Biochemist: The target is ketohydroxyglutarate aldolase from Actinomycetes: MTSPGERPVGWIVTVDEERTARLDEVVAELQAAGLRVNRVLTSLGMVHGRATEEQLEALRSVDGVVSVDREQEHRISPPDAEVQ

The starting nanobody is: QVQLQESGGGLVQAGGSLRLSCAASGRTLDILSMGWFRQAPGKEREFVATIGRYSGSTYYTDSVKGRFTISRDNAKNTVYLQMNSLKPDDTAVYYCAAAVQIRGDGYTPGEYDYWGQGTQVTVSS

Co-folded model of the target and the binder:
């Protein structure tokens, strides 16, 4: 039986400014909480990665994490061909 | 809603060892950030050690690095502080502290929501 939130989606994790010198520690905690890290933006204090919706609360609870936001994917239907 | 109880303190000679325990109830350790603090007479409560909720990574204040080891046993809902090579300067009341999440650096007592009563450690020359 498949639980809701099983499919990985993209997340942007924002880390507190006081933790940016120890960002590698926050990344290790995020990975242990289930985040598959894609990029670390050290100067911005942000970590991009993938995790299931089920893992969201664990990611949000990691020390030093300010927010965890769904990576926005604006799916715009392909424009229909317009007749002139 | 979280209760913490320290134990294992006492009097020990310099160079000796003690193991402190912090038993948690009300919530399981896997949802709490845990740390140890200490307060010597006339001084501010200071950070000693913390352990990562998910990774188990450990961090220590410089003065105890290499001598103290923090660990956790989620099955017993208990965090430990193994203190080796004790010095008279380690004399203090040791406190276990917990929070649902620490947003700042984690070294400041005000970041923790729950505290034990403390256990006295006295290191004689």
């Amino acid at each position: 039986m498949t639980s809701p939130g099983e499919r990985p989606v993209g997340w942007i994790v924002t880390v507190d400014e006081e933790r940016t010198a120890r960002l590698d520690e926050v990344v290790a905690e995020l990975q242990a909480a289930g985040l598959r890290v894609n990029r670390v933006l050290t100067s911005l204090g942000m970590v991009h990665g993938r995790a299931t919706e089920e893992q969201l609360e664990a990611l949000r609870s990691v020390d030093g994490v300010v927010s965890v936001d769904r990576e926005q994917e604006h799916r715009i239907s392909p424009p229909d061909a317009e007749v002139q | 809603q979280v209760q913490l109880q320290e134990s294992g303190g006492g009097l020990v000679q310099a160079g000796g060892s003690l193991r402190l325990s912090c038993a948690a109830s009300g919530r399981t350790l896997d949802i709490l950030s845990m740390g140890w603090f200490r307060q010597a007479p006339g001084k501010e409560r200071e950070f000693v050690a913390t352990i990562g909720r998910y990774s188990g990574s450990t961090y220590y204040t410089d003065s105890v690095k290499g001598r103290f080891t923090i660990s956790r046993d989620n099955a017993k809902n208990t965090v430990y502080l193994q203190m080796n090579s004790l010095k008279p300067d380690d004399t203090a009341v040791y406190y276990c502290a917990a929070a649902v999440q620490i947003r700042g650096d984690g070294y400041t007592p005000g970041e923790y929501d729950y505290w034990g009563q403390g256990t006295q450690v006295t290191v004689s020359s």

Structural biologist: Every structure and outcome here reflects a computed view of the interface, not a laboratory measurement.

Biochemist: Numbering sequentially along each chain, the first binder edit is G52→Y in CDR2, where glycine only grazes target E29. What happens?

Structural biologist: Predicted affinity is about the same. The tyrosine hydrogen-bonds to target R19 and E25 and rests against E25 and E29, but binder R53 loses its hydrogen bond to the backbone of target S61. Gains and losses may cancel. The starting design remains our template, the best so far.

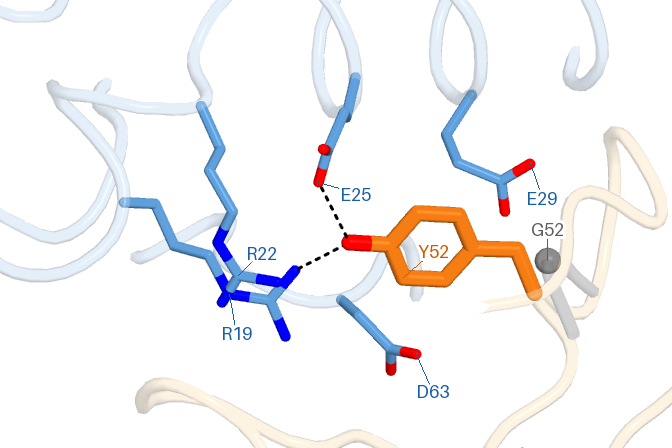
G52→Y is shown near target R19, R22, E25 and E29, with the old side chain gray, the new one orange and target residues blue. Throughout, dashed lines are the polar contacts of just the one model drawn; the text follows the consensus of the predictions, so the two can differ.

Biochemist: In CDR3, binder I102 lies against target D63, and its backbone hydrogen-bonds to D63 and G64. What about I102→N?

Structural biologist: Predicted binding is far weaker, and the variant cannot be placed reliably on the target. A polar amide probably replaces the branched hydrocarbon poorly, if that packing steadies the backbone bonds.

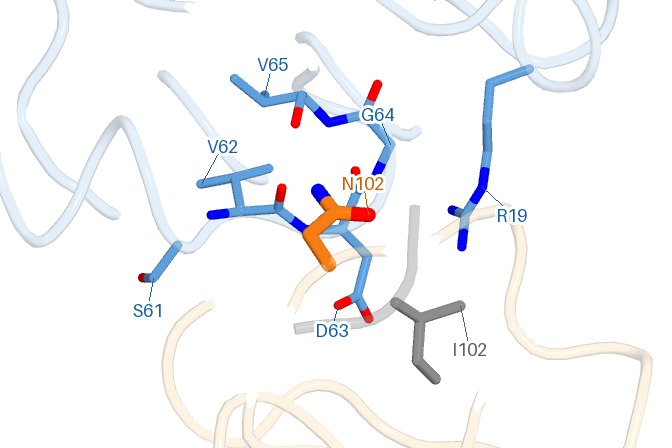
I102→N is overlaid on the template's pose, beside target D63 and G64.

Biochemist: Binder Y54 in CDR2 nestles among target A32, A33, A58 and V62, and hydrogen-bonds to S61 and the A58 backbone. How does Y54→F fare?

Structural biologist: It comes out ahead in the prediction and becomes the template. Phenylalanine keeps the packing and a backbone bond to target E29, while giving up the hydroxyl's bonds. Binder Q101 gains contact with target V62, and binder R53 loses its bond to the target S61 backbone. This largely nonpolar patch may not repay the cost of stripping water from a hydroxyl.

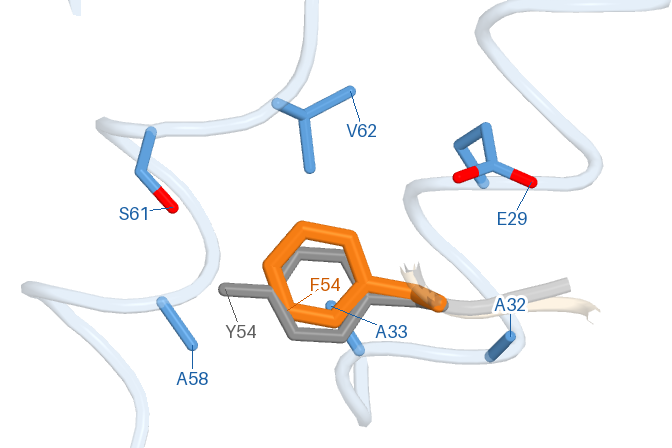
Y54→F is shown among target A32, A33, A58, S61 and V62.

Biochemist: With F54 in place, binder G52 still just brushes target E29. What does G52→Y do here?

Structural biologist: The prediction is essentially level, so the template keeps glycine. The ring again meets target E25 and E29, this time with hydrogen bonds to R22 and E25. Such bonds may do little more than replace those the charged groups make with water.

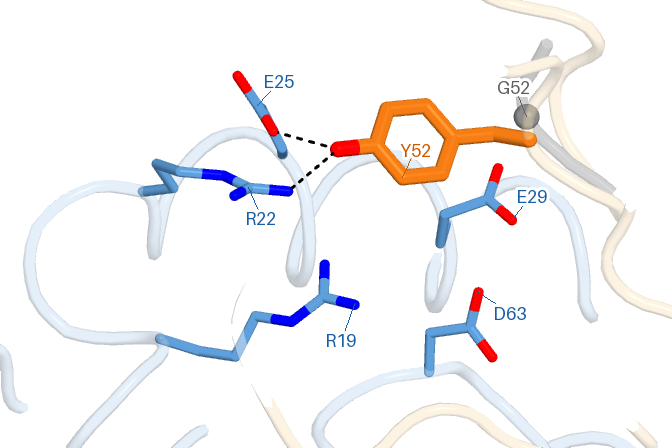
G52→Y is shown with target R19, R22, E25 and E29.

Biochemist: Binder E111 in CDR3 sits near another negative charge, target E18. And E111→D?

Structural biologist: Predicted affinity increases, and the edit is carried forward. Aspartate makes no persistent target contact in this variant, and binder Y107 loses its hydrogen bond to target R22. The shorter side chain plausibly eases repulsion by holding its charge farther away.

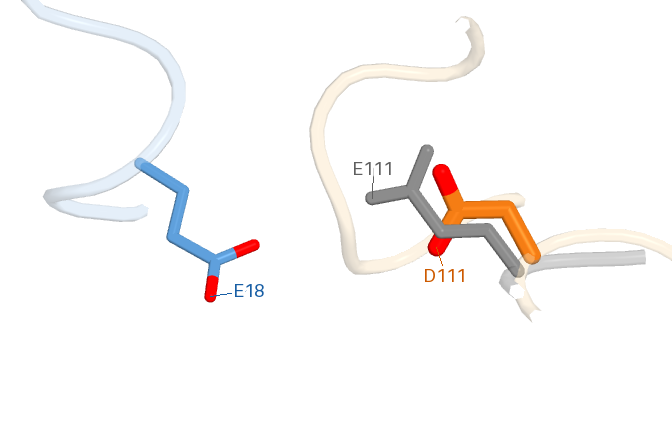
E111→D is shown with target E18.

Biochemist: Next is F54→L + S55→F + Y59→T, all in CDR2. Binder F54 covers the nonpolar patch, S55 hydrogen-bonds to target E29, and binder Y59 leans on target E25.

Structural biologist: The combination is predicted to destabilize the complex greatly, leaving no dependable arrangement to inspect. It removes aromatic rings from established contacts and puts a bulky one where a small hydrogen-bond donor sits. Any of these could matter, so no single edit takes the blame.

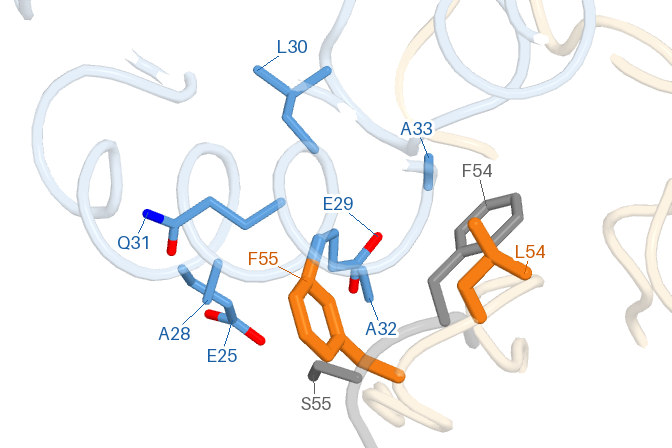
F54→L + S55→F is shown near target E25, E29, A32 and A33.

Biochemist: Back to binder I102, with its contacts to target D63 and G64. What does I102→V give?

Structural biologist: Predicted binding hardly changes, and the template stays. Valine preserves the packing and backbone bonds, while binder Y107 regains its bond to target R22. Taken with the asparagine variant, this suggests that a branched nonpolar side chain matters more than its exact length.

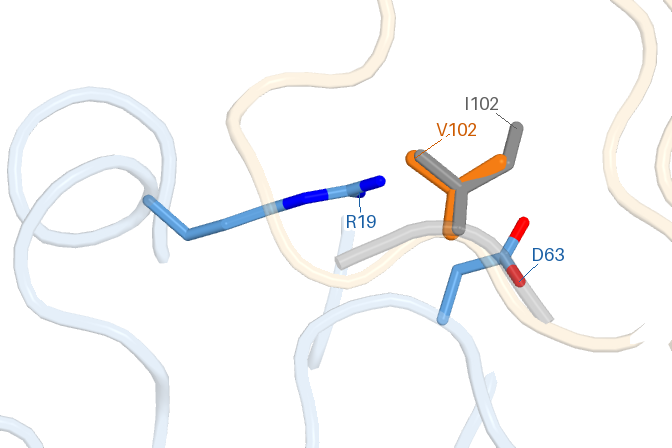
I102→V is shown with target R19 and D63.

Biochemist: What about F54→M, where the binder's ring touches target A32, A33, A58 and V62?

Structural biologist: Predicted affinity decreases sharply, with no trustworthy binding geometry. Methionine is nonpolar but flexible, so the patch seems to need the flat, rigid shape that phenylalanine and tyrosine share.

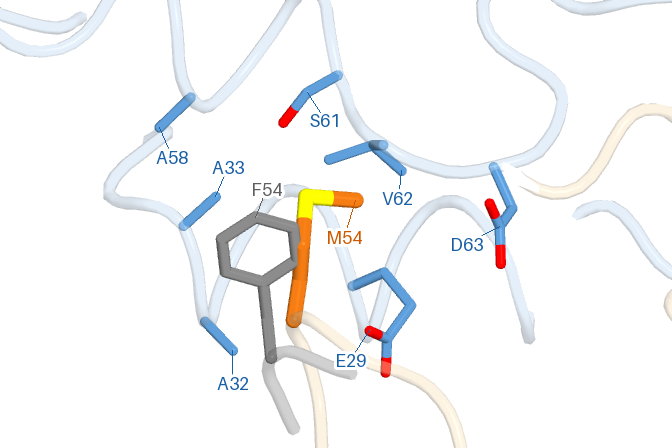
F54→M is overlaid on the template's pose, among target A32, A33, A58 and V62.

Biochemist: Binder R103 in CDR3 makes only glancing contact with target D16 and E18. How does R103→D do?

Structural biologist: It comes out far behind in the prediction, and its placement is uncertain. Reversing the charge near those acidic target residues probably creates repulsion, which needs no direct contact.

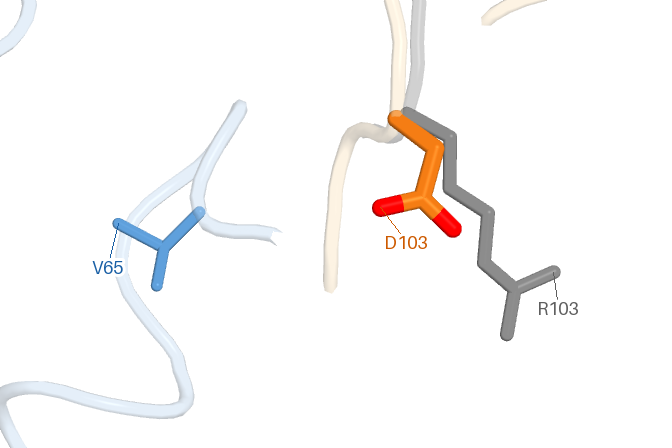
R103→D is overlaid on the template's pose, with target V65.

Biochemist: In CDR1, binder S33 hydrogen-bonds to target D63. What follows from S33→T?

Structural biologist: That is predicted to weaken binding severely, and no convincing complex emerges. Threonine keeps a hydroxyl, but its extra methyl may crowd the site or turn that hydroxyl away from its partner.

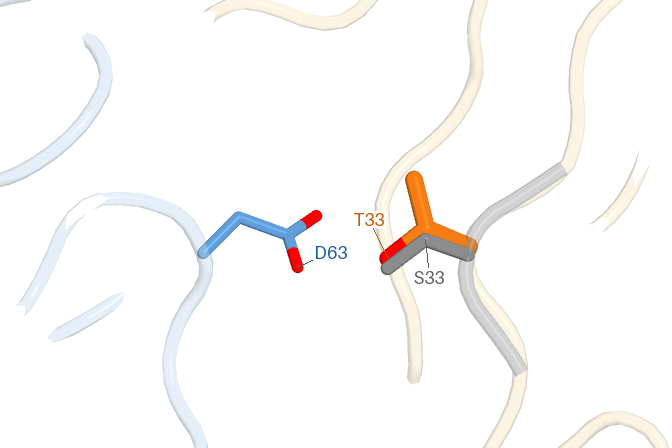
S33→T is overlaid on the template's pose, beside target D63.

Biochemist: Binder G104 in CDR3 bonds through its backbone to target R19. And G104→D?

Structural biologist: Predicted binding is much weaker, without a reliable structure to read contacts from. Although aspartate could in principle pair with target R19, it also adds negative charge near target E18, and the loop may need glycine's flexibility.

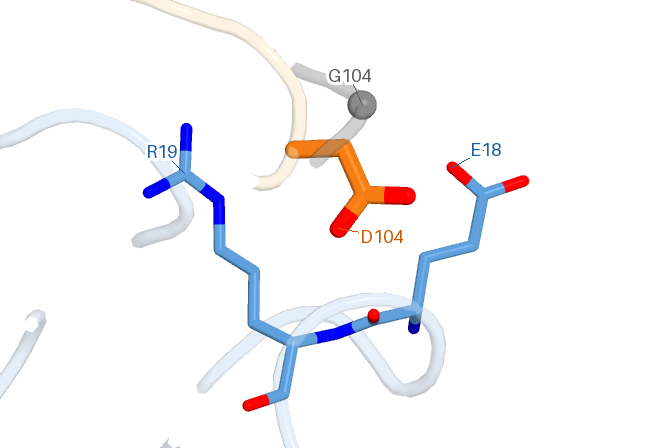
G104→D is overlaid on the template's pose, near target E18 and R19.

Biochemist: Now F54→Y, putting a hydroxyl on the binder ring that contacts the target's alanines and V62. What happens on this template?

Structural biologist: Predicted affinity decreases, so F54 stays. Tyrosine retains the packing and adds a hydrogen bond to target S61. This agrees with the earlier comparison: the bond apparently does not cover the cost of burying a polar group.

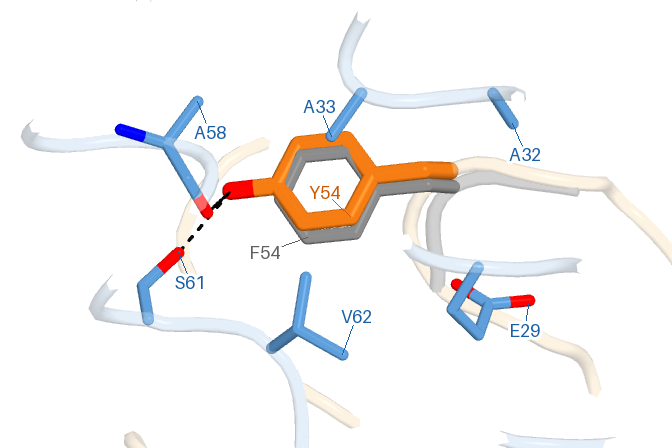
F54→Y is shown among target A32, A33, A58, S61 and V62.

Biochemist: Binder Q101 in CDR3 hydrogen-bonds to the target backbone at R60, V62 and V65, and presses against S61 and V62. What of Q101→T?

Structural biologist: The edit is predicted to destabilize the complex markedly, and the binder's position is unresolved. Threonine is probably too short to reach those backbone groups, and it lacks the amide that lets glutamine bridge them.

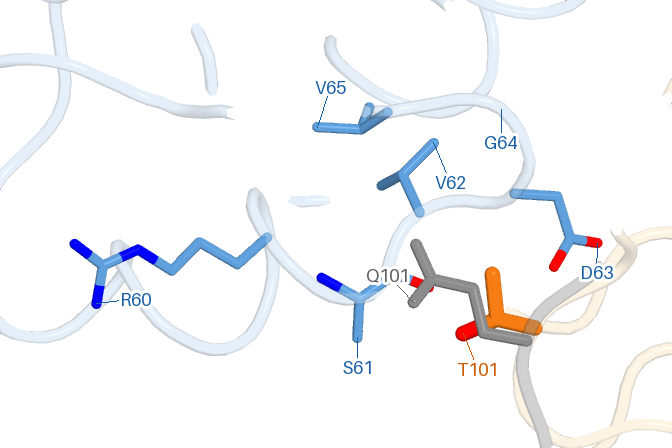
Q101→T is overlaid on the template's pose, beside target R60, S61, V62 and V65.

Biochemist: Returning to binder G104 and its backbone bond to target R19, how does G104→V compare with the template?

Structural biologist: It comes out behind in the prediction, though less so than aspartate. The backbone bond survives, so the contacts do not explain the drop. Both replacements fit the idea that this loop prefers glycine's small size or conformational freedom.

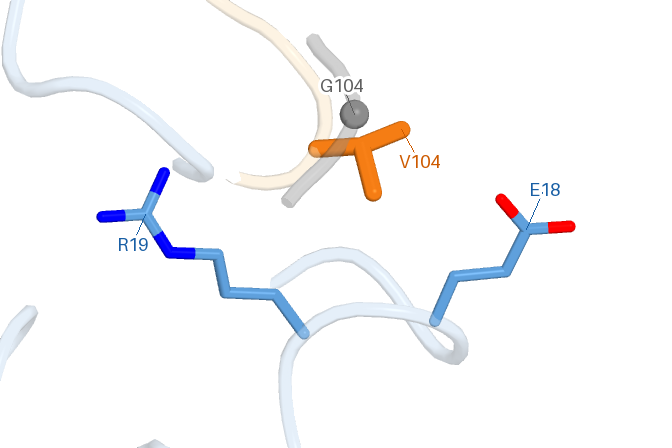
G104→V is shown near target E18 and R19.

Biochemist: Consider G52→Y + I102→V + R103→I. The glycine skims target E29, the isoleucine contacts target D63 and G64, and the arginine scarcely reaches target D16 and E18.

Structural biologist: Predicted binding is stronger, and this variant becomes the template. Binder Y52 hydrogen-bonds to target R19, R22 and E25 and lies against E25 and E29. Binder V102 keeps the isoleucine's contacts, and I103 settles against target D16. Elsewhere, binder F54 gains packing against target E29, and binder Y107 recovers its bond to target R22.

The edits at 52 and 102 are each neutral alone, which makes I103 a tempting explanation. But no variant isolates it, and the gain may depend on the edits acting together.

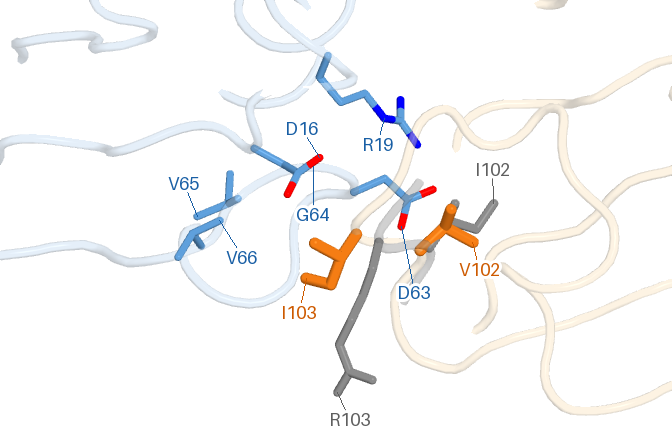
I102→V + R103→I is shown with target D16, R19, D63 and G64.

Biochemist: Binder Y59 in CDR2 rests on target E25. What does Y59→Q do?

Structural biologist: Predicted affinity holds roughly steady, so the template keeps tyrosine. Glutamine trades the packing for a hydrogen bond to target E25, while binder Y52 loses its bond to target R19. The exchange seems about even.

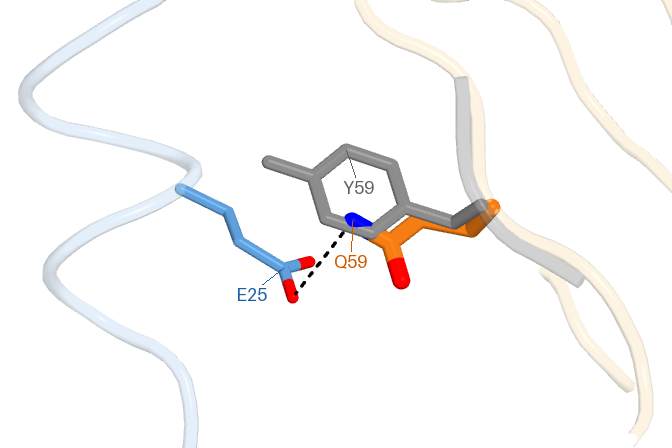
Y59→Q is shown beside target E25.

Biochemist: Which design is best overall?

Structural biologist: The one carrying G52→Y + Y54→F + I102→V + R103→I + E111→D. It comes out far ahead of the start in the prediction, with moderate confidence in its modelled interface.

Its sequence is: QVQLQESGGGLVQAGGSLRLSCAASGRTLDILSMGWFRQAPGKEREFVATIYRFSGSTYYTDSVKGRFTISRDNAKNTVYLQMNSLKPDDTAVYYCAAAVQVIGDGYTPGDYDYWGQGTQVTVSS

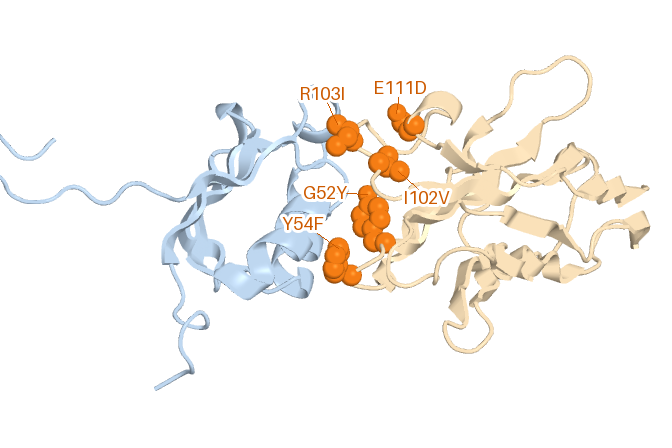
The whole final complex is shown with the target pale blue, the binder pale orange and side chains that differ from the start as orange spheres.

Biochemist: So what does this target want from a binder?

Structural biologist: The predictions favor an aromatic ring without a hydroxyl at binder position 54, against target A32, A33, A58 and V62. Along the target stretch from R60 to V65, they favor a small serine at binder 33, glutamine's long amide at 101, and isoleucine or valine at 102. Glycine is preferred at binder 104.

Tyrosine at binder 52 and isoleucine at 103 are favored in combination with V102, though that tyrosine alone shows no predicted benefit. Binder 59 accepts tyrosine or glutamine. Binder S55 and Y107 supply modelled hydrogen bonds to target E29 and R22 respectively, but neither is varied alone.

Near target D16 and E18, the predictions favor keeping negative charge at a distance, with the shorter acid at binder 111 and no aspartate at 103 or 104. They also argue against a flexible chain at binder 54, asparagine at 102, and threonine at 33 or 101.